User: An exposed strand edge offers backbone hydrogen bonds, but water competes for them, and charged side chains lie among the greasy ones. How does a 93-residue minibinder grip such a site on the DUF6314 domain-containing protein from Aquamicrobium?

Target: MTSQHRSVAPPTHEPLQPADFVGLWQVRRRLVDHLGHETLGFAGQARIETASITETGEVHSSRGTLEAKRLYLLEMDAAGVDVRFAGGAHFVHLGLAPDQRVLHHCGDDLYEGRFIFRSRDCWIEFWRVSGPRKRYASLTRYERIPDPA

Starting binder: SKAIYIPIEEKITVEEVVRRIEDRYGMDLRFLGSNADVKDVSKMLLSGVGNEPLTLIYENEKDKTIVYVVISREERGGREYYKVRVILDLQPR

Folding the sequences together gives this model.
């Protein structure tokens, strides 16, 4: 007997729920700009509420550090989360699968995303963006910051 | 500090501040709008900034990033300054 039967099989991934996104998140992003031949860093926080994501932080480049922000609008339901730009145009739909791909096509630009939900407290987000005047890739890590007691 | 601080005594226009930002960060800023009720905000002296911050919106022509320039008055160490914040909008588009 090498182990108990109950402890041998790995647990299945627990299903995500849309409410699992709500909270405060530490954000680290690295972006490689293939047209500009530059690597950019971002560090900051995202506050996710049922109707919005507000991301704030700093971009680090060879020319220095700048403040940065980003706002998406959200609509959550039992099937997942619809993400829209601040102006209301649709961006992507996120389902509840722990590893999923998304696509956004805006004019001649193609946004290819992959979301890997490692837990309710951590996800990794890849983007590859291509178009006539854009060619870049990014990797972002989101890690939950616990609420203060 | 991430902000640019300009002594309140300095006679400087919005366009001169923007030029400093362009030079420091390697940007090429095209004006999109502001919350000021003036005909040509670029010629406005910073002395015209009152109690509410002046928010200016630009597009950086080099990468099409939206850039906010927020100018307010701030006291530091008993002296008054214009505090200039440069904020990138990272929303994809």
């Amino acid at each position: 007997m090498t182990s108990q039967h109950r402890s041998v099989a790995p647990p299945t991934h627990e299903p995500l729920q849309p409410a699992d996104f709500v909270g405060l998140w530490q954000v680290r992003r690295r972006l490689v700009d293939h047209l500009g031949h530059e690597t950019l860093g971002f560090a900051g926080q995202a506050r996710i509420e049922t109707a919005s994501i507000t991301e704030t932080g700093e971009v680090h480049s060879s020319r220095g550090t700048l403040e940065a922000k980003r706002l998406y609008l959200l609509e959550m339901d039992a099937a997942g989360v619809d993400v829209r730009f601040a102006g209301g145009a649709h961006f992507v739909h996120l389902g509840l699968a722990p590893d999923q791909r998304v696509l956004h096509h805006c004019g001649d630009d193609l946004y290819e995303g992959r979301f890997i939900f490692r837990s309710r407290d951590c996800w990794i987000e890849f983007w590859r963006v291509s178009g006539p005047r854009k060619r870049y890739a990014s990797l972002t890590r989101y890690e939950r910051i616990p609420d203060p007691a | 500090s991430k902000a640019i601080y300009i002594p309140i005594e300095e006679k400087i226009t919005v366009e001169e501040v923007v030029r400093r930002i362009e030079d420091r960060y390697g940007m090429d800023l095209r004006f999109l709008g502001s919350n000021a009720d003036v005909k040509d905000v670029s010629k406005m002296l910073l002395s015209g900034v009152g109690n509410e911050p002046l928010t200016l919106i630009y597009e950086n022509e080099k990468d099409k990033t939206i850039v906010y320039v927020v100018i307010s008055r701030e006291e530091r160490g008993g002296r008054e300054y214009y505090k200039v914040r440069v904020i990138l909008d990272l929303q994809p588009r």

Expert: All structures and binding effects here are computed predictions, not experimental findings. The binder's fifth strand and tail follow that edge, with L88 and L90 making backbone hydrogen bonds to target E67 and K69. Binder R85 forms a salt bridge with target E67, and binder P92 meets target Y72, F85 and Y111. Each variant is compared with the working design, the best so far.

User: True or false: with L88W and L90Y, the binder no longer binds as well.

Expert: True; predicted binding is far worse. The leucines nestle among target F42, V59, L66 and A68, while the variant has no reliable bound arrangement. The rings may be too bulky, though neither is tested alone.

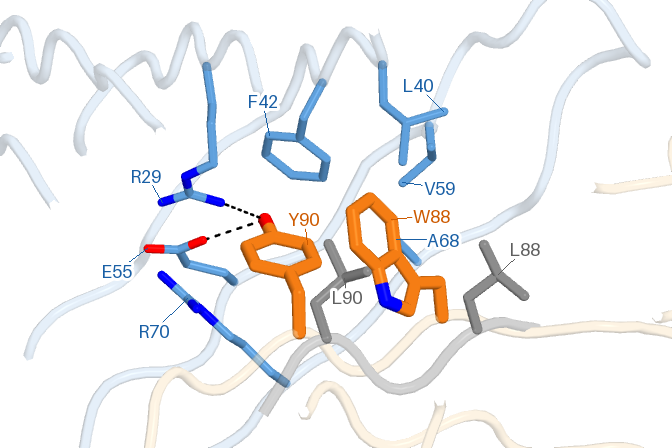
L88W and L90Y near target F42, V59 and A68, with old side chains gray, new ones orange and target residues blue. Only one of the repeated predictions is pictured each time, with dashes for its possible hydrogen bonds; the discussion ignores those that don't recur across predictions.

User: Give a verdict on G26W: tighter, looser or the same?

Expert: Tighter, as modelled. This loop glycine only grazes target R63, whereas tryptophan rests against it, plausibly because a broad aromatic face suits arginine. The working design takes W26.

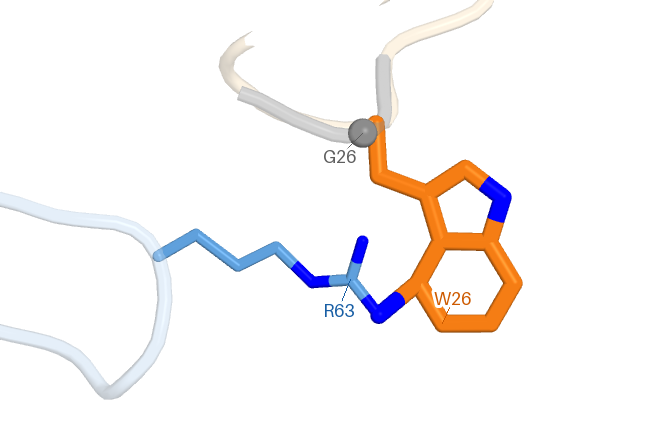
G26W beside target R63.

User: Is the binder improved by R85H with Q91F?

Expert: It appears not; predicted binding worsens greatly. Binder R85 pairs with target E67 and tail residue Q91 touches target F85, but the variant cannot be placed confidently. Mostly neutral histidine may forfeit the salt bridge, although either replacement could be responsible.

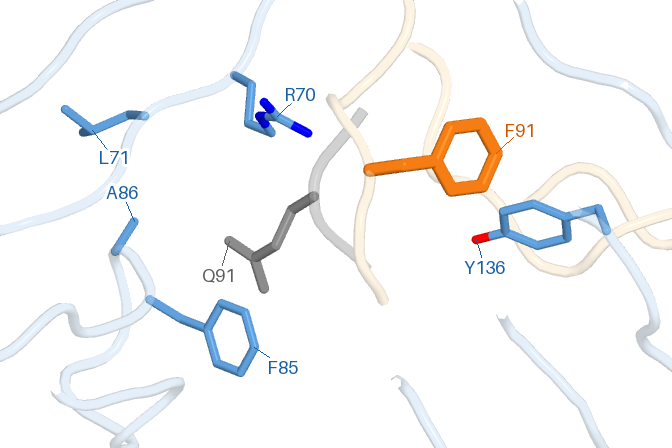
Q91F laid onto the earlier pose, near target R70, F85 and A86.

User: How do W26Q and V86W affect the thermodynamic favourability of binding?

Expert: It drops sharply in the prediction. Binder W26 lies against target R63 and strand residue V86 against target L66; afterwards, no dependable complex emerges. Losing one ring and crowding the strand with another could both contribute.

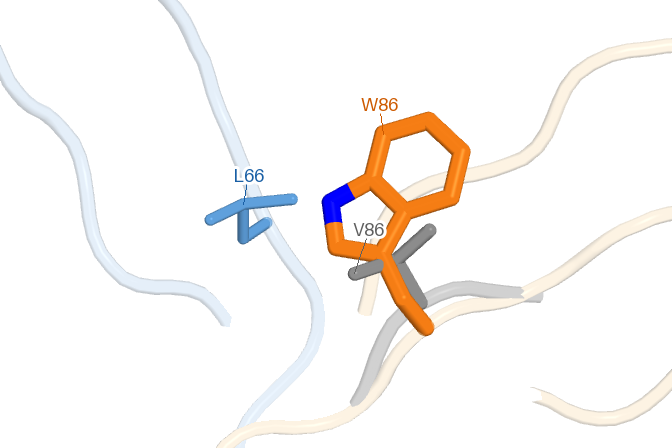
V86W laid onto the earlier pose, beside target L66.

User: What does V86F alone do to affinity?

Expert: It lowers predicted affinity. Phenylalanine still touches target L66 but loses valine's backbone hydrogen bond with target E67. Compact, beta-branched valine probably keeps the strands better aligned.

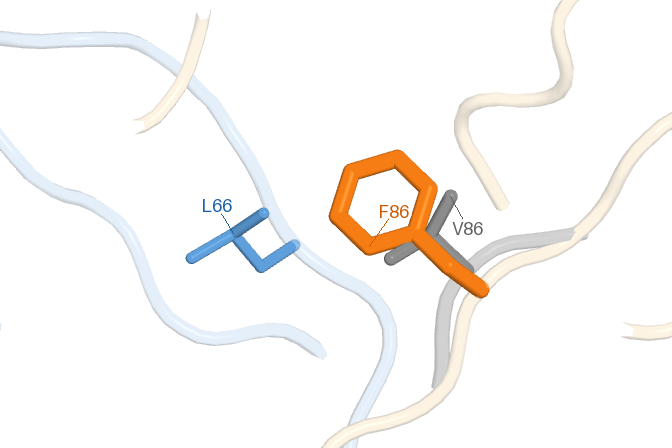
V86F beside target L66.

User: True or false: I87F with Q91Y weakens binding.

Expert: True, and severely, by prediction. Binder I87 spans target E67, A68 and K69, while binder Q91 touches target F85 and hydrogen-bonds to the backbone of target A86. With both rings present, the placement is too uncertain to explain the loss.

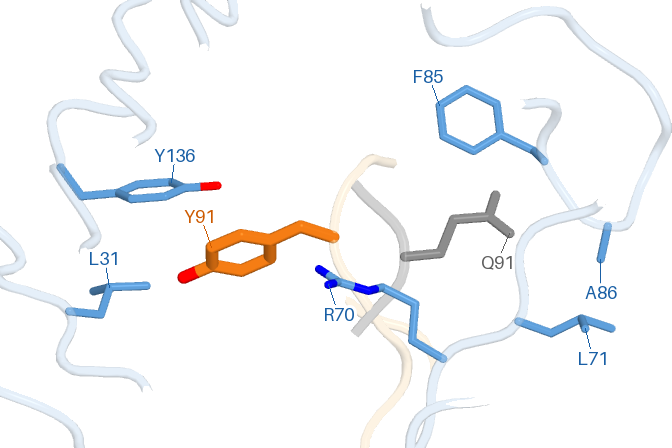
Q91Y laid onto the earlier pose, near target R70, F85 and A86.

User: Tighter, looser or the same with K2P?

Expert: Tighter, in the prediction. Despite its starting salt bridge with target E58, this loop lysine has no stable contact in the working design. Proline settles against target E58, T65, L66 and E67, perhaps because its rigid ring steadies the binder's N-terminus. P2 joins W26 in the working design.

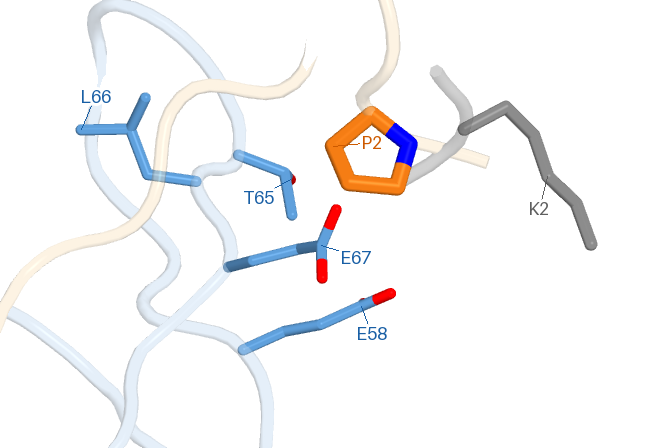
K2P near target E58, T65, L66 and E67.

User: Do R24W and P92F improve the binder?

Expert: Apparently not; computed binding is much weaker. In the first helix, position 24 goes from brushing target R63 to a backbone hydrogen bond with it. In the tail, F92 keeps target F85 but loses proline's contacts with Y72 and Y111, which may outweigh that gain.

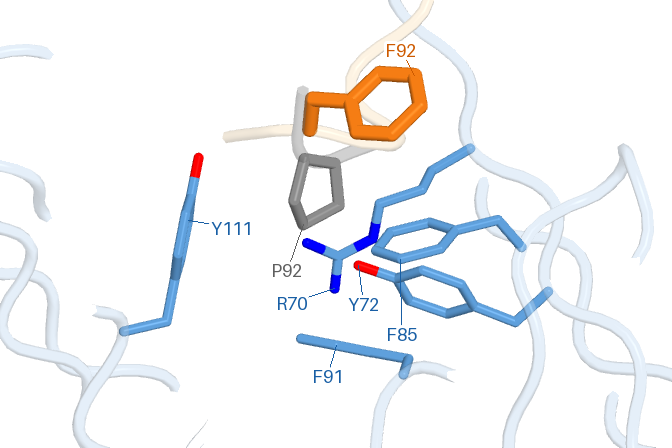
P92F near target Y72, F85 and Y111.

User: How does I87Y affect the favourability of binding?

Expert: It is predicted to fall steeply. Isoleucine's packing along target E67, A68 and K69 gives way to no credible docking. This strand position seems to prefer a branched aliphatic side chain to a large polar ring.

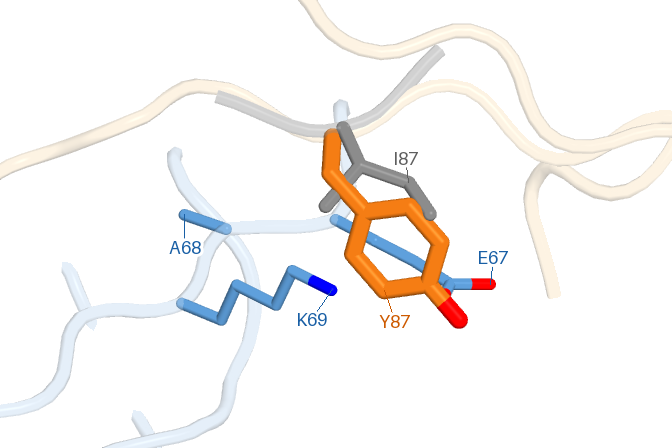
I87Y beside target E67, A68 and K69.

User: What do W26G and Q91T do to affinity?

Expert: They raise predicted affinity, and both enter the working design. Restored G26 only skims target R63, where tryptophan packed. T91 keeps target F85 but drops glutamine's hydrogen bond to target A86, so contacts do not explain the gain. Since tryptophan helped earlier, threonine is the likelier cause, but it is not isolated.

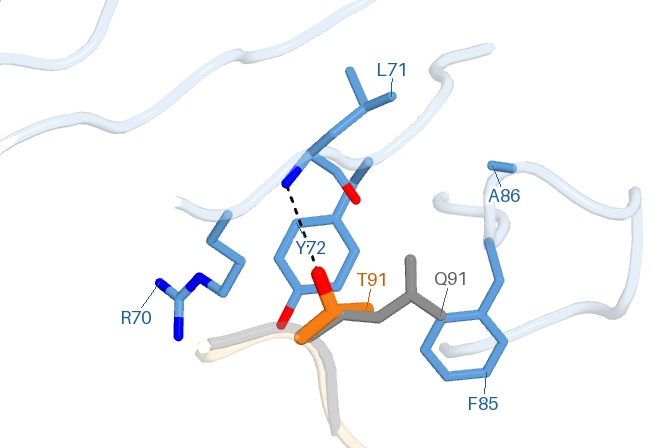
Q91T near target R70, F85 and A86.

User: True or false: with T91A, the binder binds less well.

Expert: False; it is predicted to bind about as well. Alanine touches target R70 instead of F85, and binder K64 gains a salt bridge with target D109. Threonine's hydroxyl seems dispensable, but T91 stays.

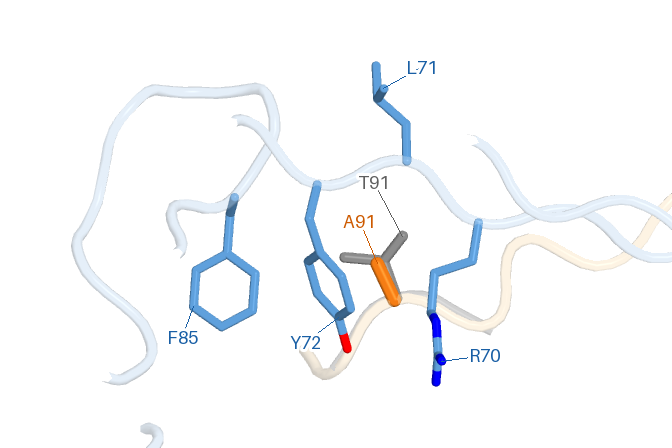
T91A near target R70 and F85.

User: What is the verdict on M27L with D37N?

Expert: About the same predicted binding. Binder M27 loses its faint touch on target L66, and neither new loop residue holds a contact. Binder E61 and K64 gain salt bridges with target R133 and D109, respectively, without evident benefit, perhaps because water competes. Neither replacement is kept.

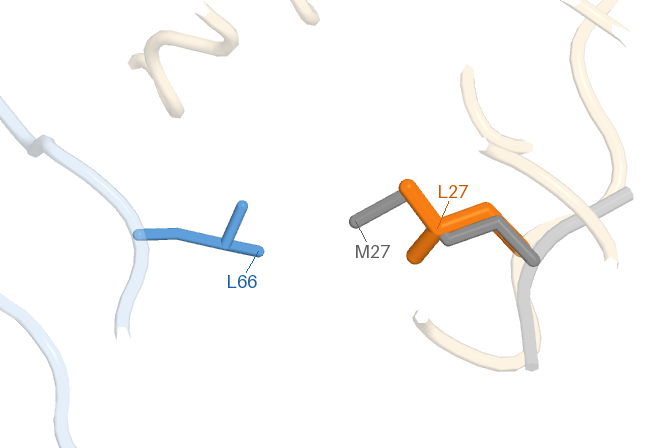
M27L near target L66.

User: Is the binder improved by P92Y?

Expert: It appears not; modelled binding worsens. Proline now sits among target Y72, F85, F91 and Y111. Tyrosine makes a backbone hydrogen bond to target Y72, keeps F91 and Y111 and reaches W127 and Y136, but leaves F85. Proline's shape and rigidity may matter more than reach.

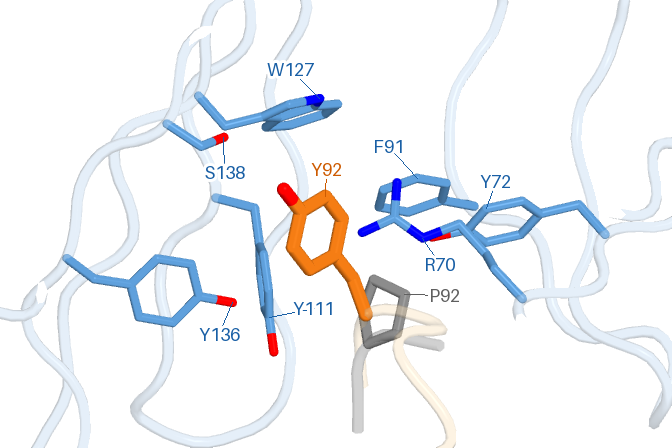
P92Y among target Y72, F91, Y111, W127 and Y136.

User: How does M27I affect the favourability of binding?

Expert: It is essentially unaffected in the prediction, so M27 stays. Isoleucine, like leucine, loses the marginal contact with target L66, which suggests that contact contributes little.

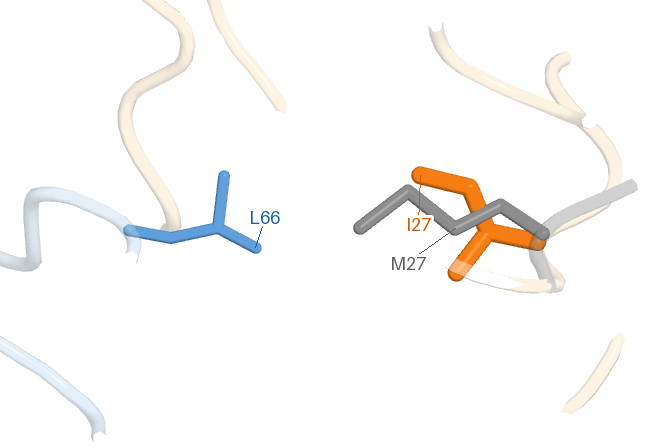
M27I near target L66.

User: What do R24Q and L88F do to affinity?

Expert: They lower predicted affinity greatly. Binder Q24 hydrogen-bonds to the backbone of target R63, which arginine hardly reaches. Binder F88 retains the strand hydrogen bonds and packing on target L66 and A68, but loses V59. A poorer fit there is plausible, though the replacements are not separated.

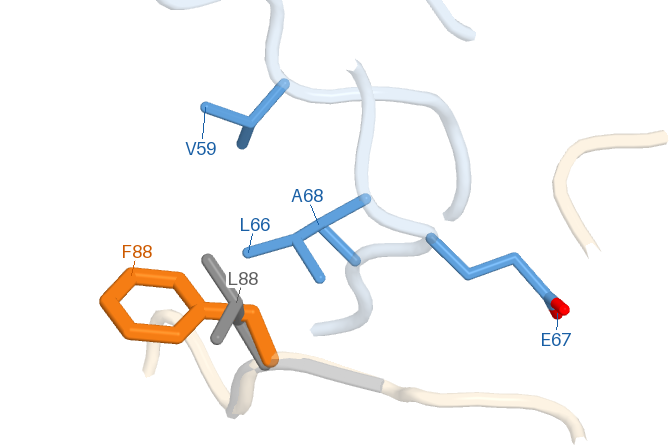
L88F near target V59, L66 and A68.

User: True or false: P92E binds less well than the working design.

Expert: True, as predicted. Glutamate gains a backbone hydrogen bond with target A86 but keeps only F85 of proline's aromatic partners, and binder I87 loses target A68 and K69. As with tyrosine, giving up proline's compact ring seems costly, and a charge probably suits this cluster poorly.

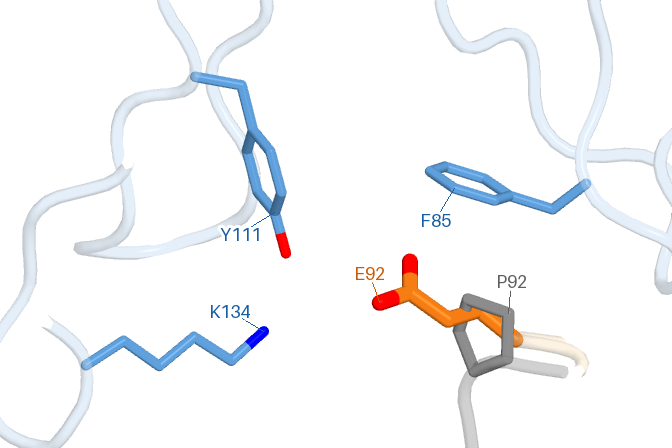
P92E near target F85, Y111 and K134, with the old binder laid onto the new pose.

User: Tighter, looser or the same with D23F?

Expert: About the same, as computed, so D23 stays. This helix position goes from glancing contact with target R63 to a backbone hydrogen bond, which needs no aromatic ring.

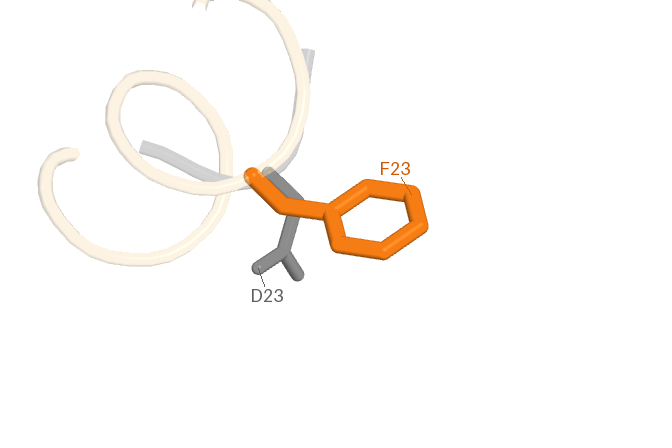
D23F, with no target residue close enough to draw.

User: Is the binder improved by K64Q?

Expert: It appears not; predicted binding hardly changes, and K64 stays. On the fourth strand, glutamine keeps lysine's packing against target R133 while removing a close like charge, so that repulsion is probably minor.

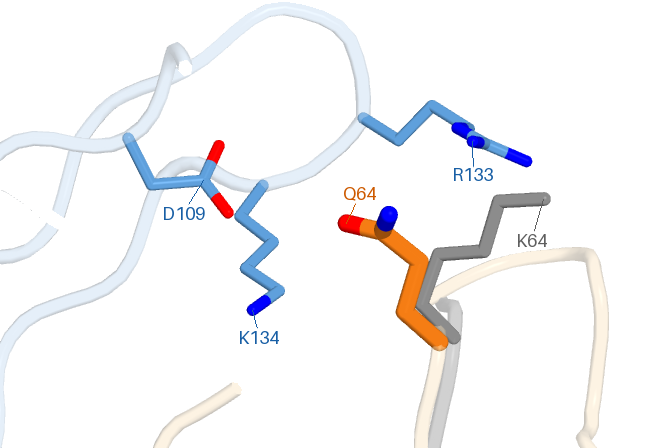
K64Q near target D109, R133 and K134.

User: Which design is best overall, and what does this target want?

Expert: The best carries K2P and Q91T, and is predicted to bind far better than the start: SPAIYIPIEEKITVEEVVRRIEDRYGMDLRFLGSNADVKDVSKMLLSGVGNEPLTLIYENEKDKTIVYVVISREERGGREYYKVRVILDLTPR

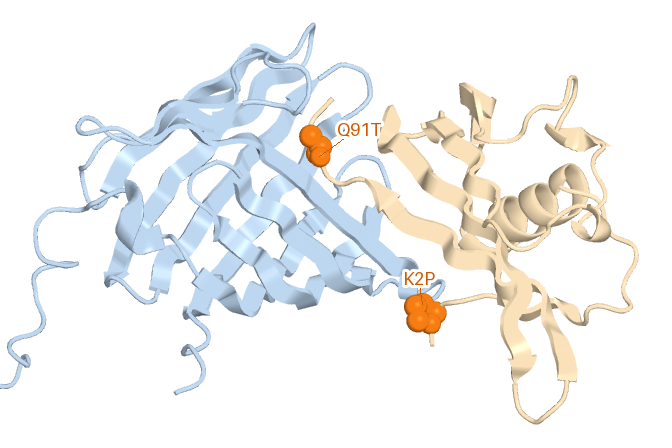
The final complex, with the target pale blue, the binder pale orange and side chains that differ from the start as orange spheres.

The predictions favour a binder strand paired with the backbone of target E67 and K69, carrying aliphatic V86, I87 and L88 and followed by L90, with R85 facing target E67. They favour proline at binder position 92 against the target's aromatic cluster, proline at 2, and a small residue such as threonine or alanine at 91.

They disfavour aromatic replacements along that stretch, directly at 86, 87 and 92, and only in paired replacements at 88, 90 and 91. Glutamate at 92 is also best avoided, while the replacements at binder positions 23, 27, 37 and 64 make little predicted difference.